The target is a cobalt transporter from Butyrivibrio, or possibly one domain of it, and the binder is an antibody Fv with a heavy chain (HC) and a light chain (LC), each numbered sequentially.

Target: MSEHEHHHHEHGSIDSPEKLKALLHHMYHHNEEHTEELHAIVHALEDQGSPDLAAKVSQAIDEYTKGNKLLDETLKELP

Starting binder: VH: QVQLQQSGTELKKPGASVKISCKATGYTITSAFAEWIKQRPGHGLEWIGEIFLDLGIINYNENFKGKATFTANTSSNTVYMQLSSLTSEDSAVYYCARGLRSLGLNYWGQGTLVTVSA VL: DIVMTQSQKFMSTSVGDRVSVTCKASQNLYGMLAWYQEKPGQSPKTLIYSTKYRYSGVPDRFTGSASGTDFTLTITNVQSEDLAEYFCQQSLDVPLTFGGGTKLEIK

A model of the two together, with the target as the first chain:
Amino acid sequence: MSEHEHHHHEHGSIDSPEKLKALLHHMYHHNEEHTEELHAIVHALEDQGSPDLAAKVSQAIDEYTKGNKLLDETLKELP
Amino acid sequence: QVQLQQSGTELKKPGASVKISCKATGYTITSAFAEWIKQRPGHGLEWIGEIFLDLGIINYNENFKGKATFTANTSSNTVYMQLSSLTSEDSAVYYCARGLRSLGLNYWGQGTLVTVSA
Amino acid sequence: DIVMTQSQKFMSTSVGDRVSVTCKASQNLYGMLAWYQEKPGQSPKTLIYSTKYRYSGVPDRFTGSASGTDFTLTITNVQSEDLAEYFCQQSLDVPLTFGGGTKLEIK
């Protein structure tokens, strides 16, 4: 198969069901890790006397958690 | 310094109503969830519901719809819960708490004892 | 609704011991789990947020962990002031729900 057909990048493409699932699984876990790191920021803002800013970051965590839940559900539905 | 101060003990007759206040200092009450919790001996902690004024969110536990009503006075940085049609099952300690999903209920009021007796 | 189950209602231990309070969720919480301590005559106090993070001022002998939907609050070197009831609570979805509580007695 020629690279001329499908690659515009120096990386591989999603060209099998196994690769699709592996990539999504990888991205889901990375998103979870980054969401976890935001908890430290919320805690720091609370401790530094900025509870209203902490609330804003907590709202962002809520949205990321909703997104991560959708990715997890997608993984569970993949064959 | 974040603090939640609740109104004092209430003694009520069946069929009356009660309004509990929860005043915040050290943060803006409208910028986070204000959560309400019921505690009776032997029944643990039961979530009544929540209000987040800046986001326009009010959620009631199904078990408390029609029983509990949330209101606020933003100029006094205060939220309220009214319990209607009181029965002996409403005798409990009631807490307000600041809710952040990532931090849970991270600041609690001191609690308000409500006693309903004939 | 997300059901939170604390299967042990009472636990008894001694000063210096290690004890684990367990809590099972009916579904994945995506880390949104807190632990509260309620000492006699006091309002609840937050110990652990987001499964494993200690709230400010909480001694490091309190640790939170999880395996899937099984959550654990571990208290090492138990002290007499740890006499309390411990509750887990999920903050993923409304209605917010608590475990039934575990009363820890210190011999």

The site is a helical surface on the target running from Y28 to K76. It mixes acidic residues such as E36, E46 and D52 with the histidines H39 and H43 and the nonpolar V42, P51, A55 and I61. All structures and binding effects described here are computed, and none is measured. Each trial is compared with the reference, the best design up to that point.

The first trial evaluates HC Y27R with LC N28L, and the predicted call is unfavorable. In the reference, HC Y27 rests on target P51, while LC N28 only grazes target Y28 and D72. The variant cannot be placed on the target with confidence, so its contacts are unknown. Losing an aromatic ring against proline is one possible cost.

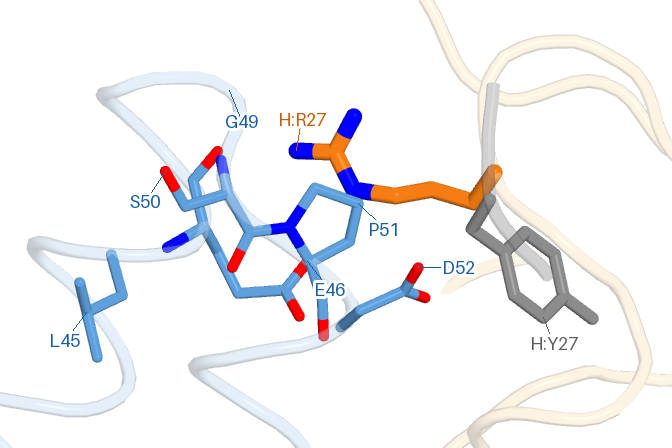
HC Y27R, with the variant overlaid on the earlier pose near target E46, P51 and D52; the old side chain is gray, the new one orange and the target blue. Throughout, dashed lines are the polar contacts of just the one model drawn; the discussion ignores those that don't recur across predictions.

The binder with HC T30S, LC Y53H and LC S91N should bind about as avidly as the reference. Neither HC 30 nor LC 91 makes steady contact before or after. In CDR-L2, histidine keeps the tyrosine's hydrogen bond to target E36 and packs against E36 instead of H39, a modest rearrangement. The starting design remains the reference.

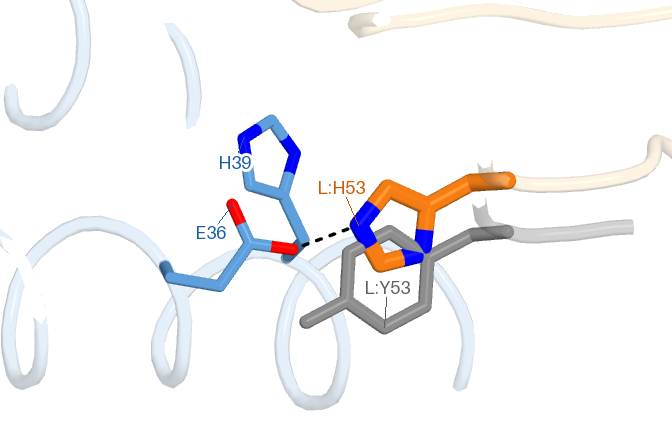
LC Y53H with target E36 and H39.

Applied alone, LC G31L is predicted to be roughly neutral for binding. Glycine at this CDR-L1 position has no steady contact, whereas leucine reaches target E36. Nonpolar packing against a charged residue may be worth little by itself, and the substitution is not kept.

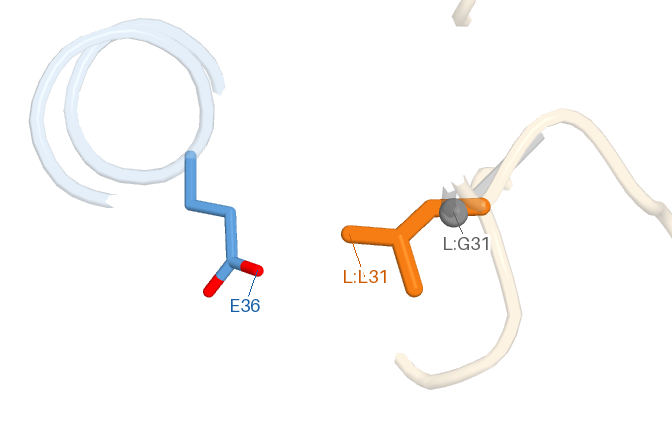
LC G31L with target E36.

When LC G31L is combined with HC S31P and HC F52K, predicted binding improves. Proline in CDR-H1 trades a hydrogen bond to target D52 for packing on D52 and A55. Lysine in CDR-H2 only brushes target Q59, where phenylalanine packed, and the leucine again meets E36. Since G31L alone is neutral, the HC pair probably contributes, though their shares are unknown. All three substitutions enter the reference.

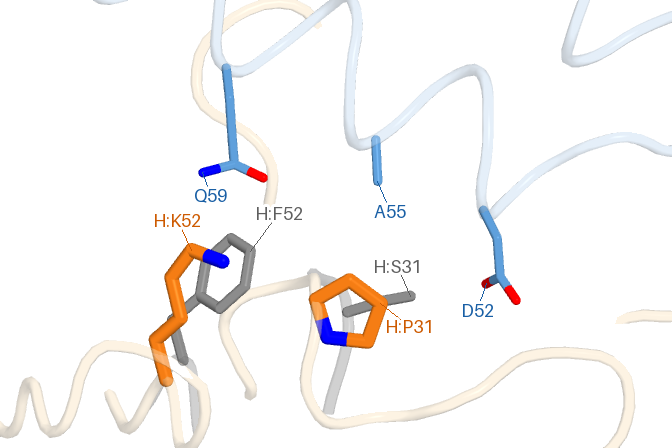
HC S31P and HC F52K with target D52, A55 and Q59.

My prediction is that HC L105F with LC L33F strengthens binding greatly. Neither position, in CDR-H3 and CDR-L1 respectively, contacts the target steadily with either side chain. Yet target H43 gains packing from HC L103 and LC Y55, plus a backbone hydrogen bond from LC S56. The larger rings may fill space within the Fv and settle neighboring loops around that histidine. Both are carried forward.

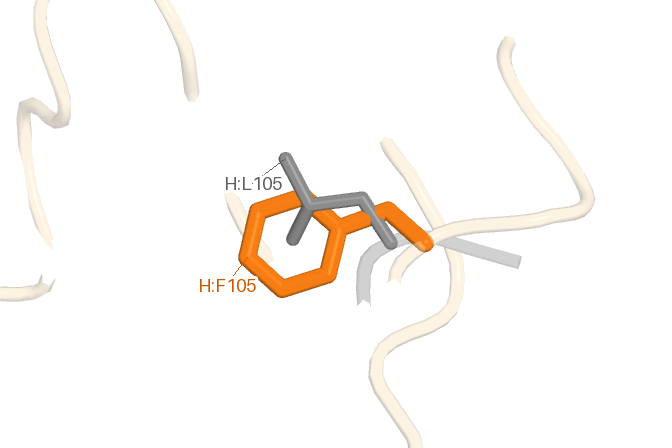
HC L105F, with no target residue close enough to draw.

For HC Y107H, LC S50W and LC S56G together, the predicted direction is sharply downward. HC 107 loses a marginal contact with target E46. Tryptophan keeps the hydrogen bond to target H39 and reaches T35, but glycine gives up the serine's bonds to H43 and D47. CDR-H3 also loses contacts with H39 and A54, so the damage could have several sources.

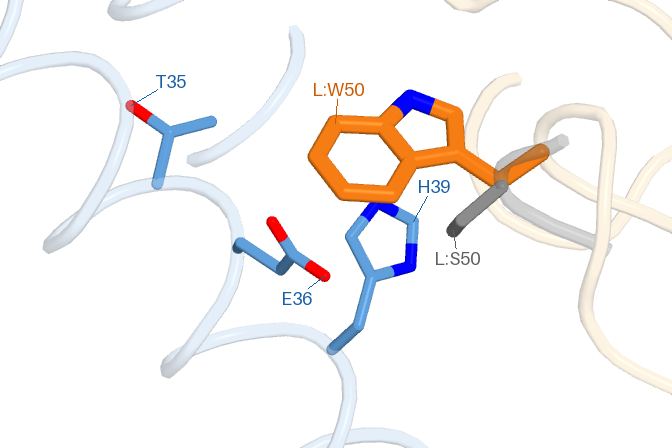
LC S50W with target T35, E36 and H39.

LC L92D is evaluated by itself, and the computed call is strongly unfavorable. The CDR-L3 leucine packs on target K69, and aspartate forms a salt bridge with it instead. Meanwhile, HC L100 leaves target A54 and HC S102 loses its backbone bond to H39. An exposed ion pair may not repay the lost nonpolar packing and the cost of stripping water from the charges.

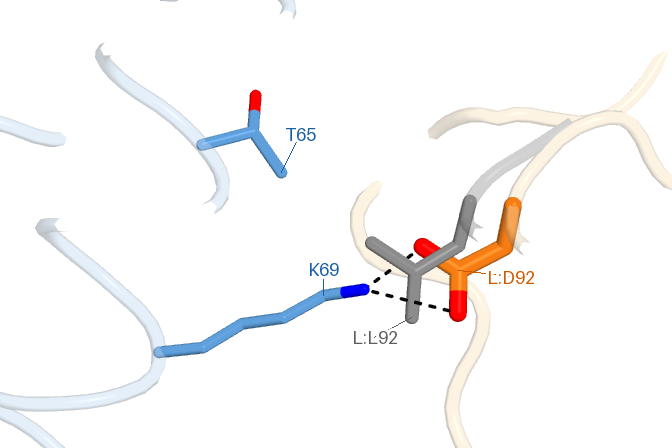
LC L92D with target T65 and K69.

The binder with HC Y27V and LC L31R should bind less avidly than the reference. Arginine adds a salt bridge to target E36 and packs on H39, but valine loses target P51, and HC T28 and P31 lose their contacts with D52. The loosening of CDR-H1 plausibly outweighs the new charge pair.

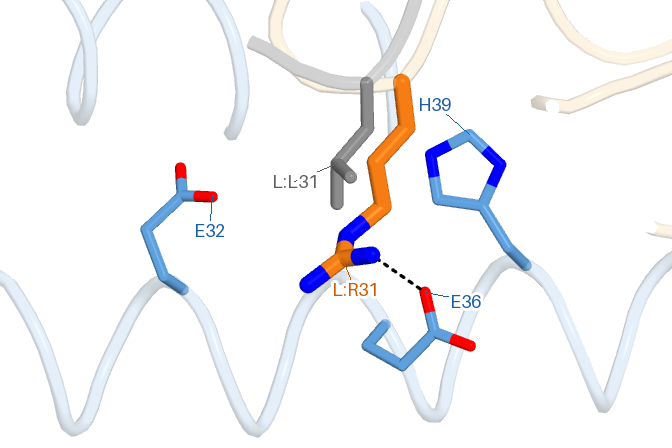
LC L31R with target E32, E36 and H39.

Together, HC S102Q, LC Y30F and LC R54M are predicted to be very detrimental. In CDR-H3, glutamine adds a hydrogen bond to target D62 but loses the backbone bond to H39. Phenylalanine lacks the hydroxyl that bonded to target D72, and packs on T65 and K69. LC 54 stays marginal to H43, while LC S56 loses its backbone bond there. The lost bonds may matter, but no single substitution can be blamed.

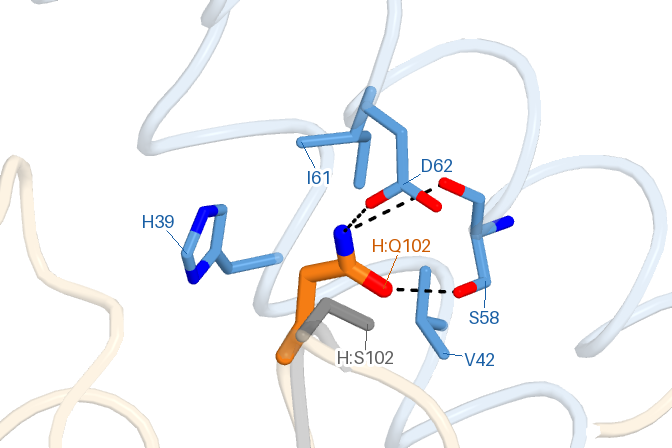
HC S102Q with target H39, V42, S58, I61 and D62.

With LC S50W alone, modelled binding suffers badly. Tryptophan packs on target T35 and H39, here without the serine's hydrogen bond. Packing is also lost between HC L100 and target A54, HC L103 and H43, and LC L31 and E36. The ring seems too bulky for this CDR-L2 position, and could by itself account for the earlier decline that included it.

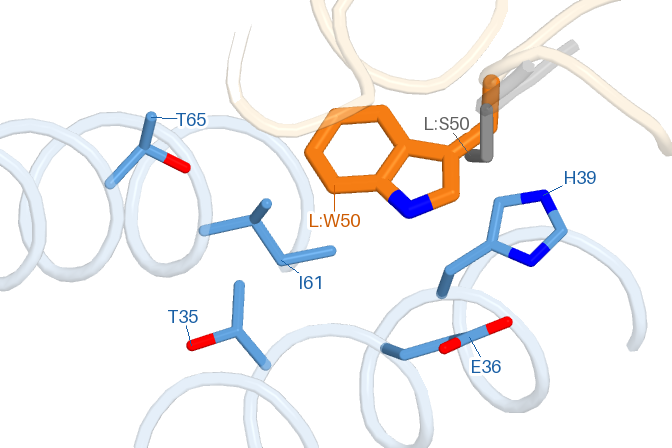
LC S50W with target T35, E36, H39, I61 and T65.

I expect that LC L31T with LC S50T weakens binding. Threonine at 50 preserves both the bond and the packing with target H39, but threonine at 31 hardly reaches E36, and HC S102 loses its backbone bond to target S58. Either the shorter side chain at 31 or the added methyl at 50 could be responsible.

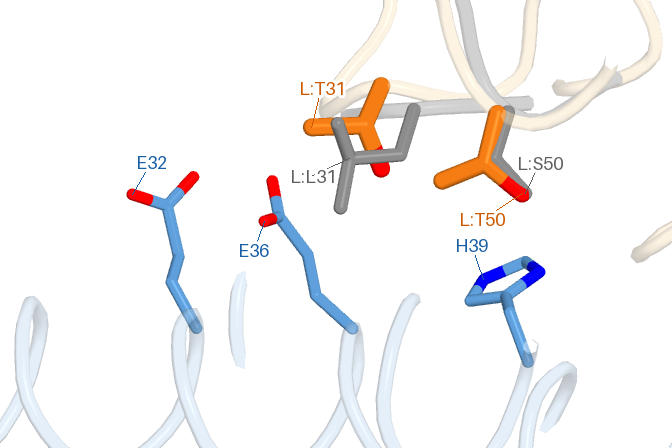
LC S50T and LC L31T with target E32, E36 and H39.

For LC Y53H alone, the predicted direction is upward. Both rings pack on target E36 and hydrogen-bond to it, and HC R101 loses its packing on D62, so the contacts do not explain the gain. The earlier neutral trial with Y53H had a different background and two accompanying substitutions, either of which could mask a benefit. This variant becomes the reference.

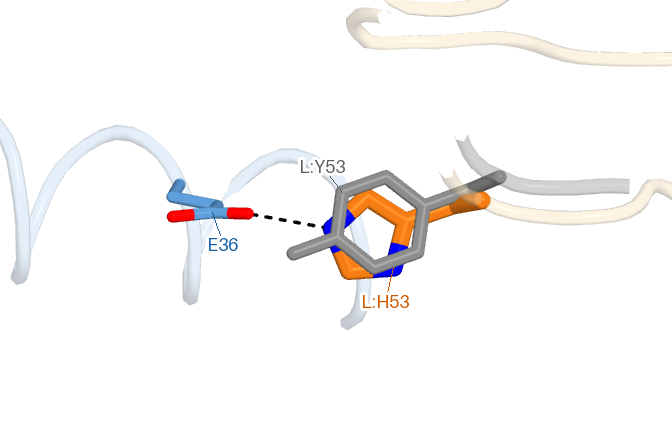
LC Y53H with target E36.

HC Y27W, HC T28K and LC S50N are evaluated together, and the predicted call is strongly unfavorable. Tryptophan still packs on target P51. Lysine, despite its complementary charge, scarcely meets target D52, which threonine held through both backbone and side chain. Asparagine packs on H39 without bonding to it, and HC K52 loses a bond to target Q59. The missing hydrogen bonds are a likely cost.

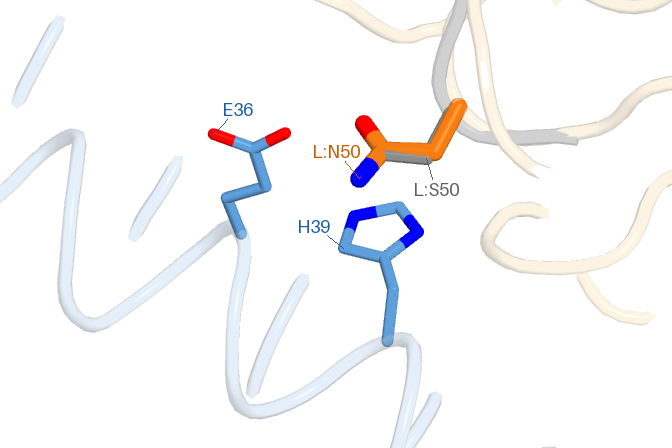
LC S50N with target E36 and H39.

The binder with HC G26W, HC N106K and LC S56Q should bind far less avidly than the reference. Lysine replaces a hydrogen bond to target E46 with salt bridges to E46 and D47, but glutamine loses the serine's bonds to H43 and D47. Tryptophan gives up glycine's slight contact with P51, and neighboring HC Y27 and T28 release P51 and D52. Both CDR-H1 and CDR-L2 appear to be unseated.

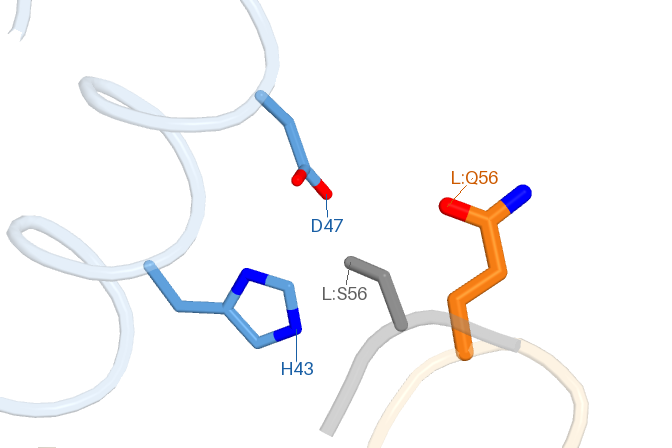
LC S56Q with target H43 and D47.

Applied to this binder, HC Y27A with HC L103D is predicted to be highly detrimental. Alanine still touches target P51. The CDR-H3 leucine packs on target V42, H43 and E46, whereas aspartate keeps only V42 and adds a bond to H39. HC R98 shifts its salt bridge from target E46 to D52. A carboxylate beside a nonpolar patch and E46 is probably a poor fit, although the smaller residue at 27 may share the blame.

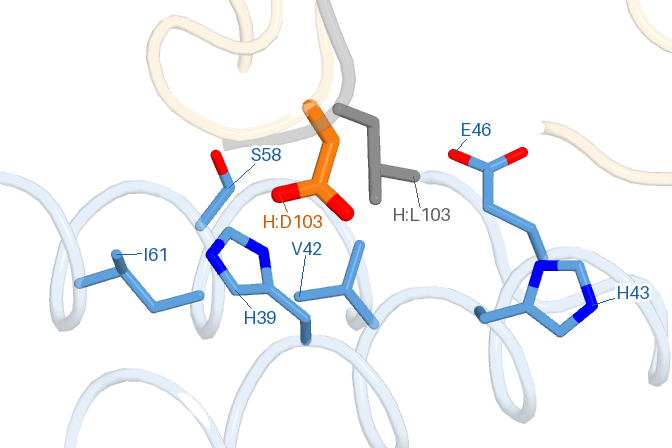
HC L103D with target H39, V42, H43, E46, S58 and I61.

The best design overall carries HC S31P, F52K and L105F with LC G31L, L33F and Y53H. It is predicted to bind far better than the starting binder, and its modelled interface is confident.

Final binder: VH: QVQLQQSGTELKKPGASVKISCKATGYTITPAFAEWIKQRPGHGLEWIGEIKLDLGIINYNENFKGKATFTANTSSNTVYMQLSSLTSEDSAVYYCARGLRSLGFNYWGQGTLVTVSA VL: DIVMTQSQKFMSTSVGDRVSVTCKASQNLYLMFAWYQEKPGQSPKTLIYSTKHRYSGVPDRFTGSASGTDFTLTITNVQSEDLAEYFCQQSLDVPLTFGGGTKLEIK

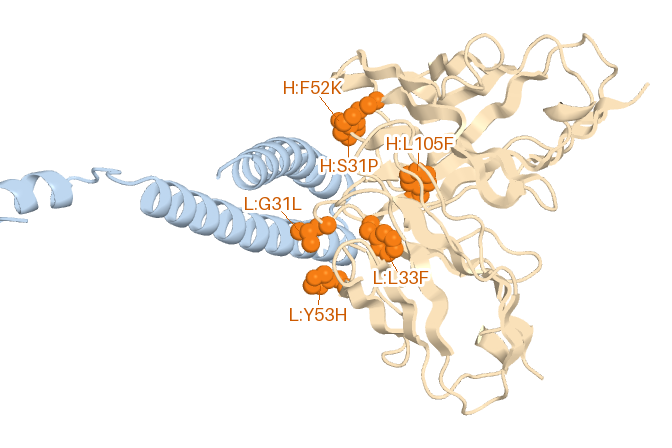
The final complex, with the target pale blue, the binder pale orange and side chains that differ from the start as orange spheres.

The predictions favor a binder that surrounds target H39 and H43 with small hydrogen-bonding residues and nonpolar or aromatic packing. Serines at LC 50, LC 56 and HC 102 supply the bonds, while HC L103, LC Y49 and LC Y55 supply packing, possibly supported by the phenylalanines at HC 105 and LC 33. HC L100 covers target A54, A55 and S58, and HC R98 and N106 engage E46.

On one flank, the predictions favor HC Y27 on target P51, with HC T28 and P31 at D52. On the other, they favor LC L31, K52 and H53 around target E36, LC Y30 bonded to D72, and a nonpolar LC 92 near K69.

The clearest things to avoid are tryptophan at LC 50 and aspartate at LC 92, each costly on its own. Every variant replacing HC Y27 or those three serines also fares worse, though mostly alongside other changes. Charge complementarity alone is a poor guide here: new salt bridges repeatedly accompany weaker predicted binding when existing packing and hydrogen bonds are lost.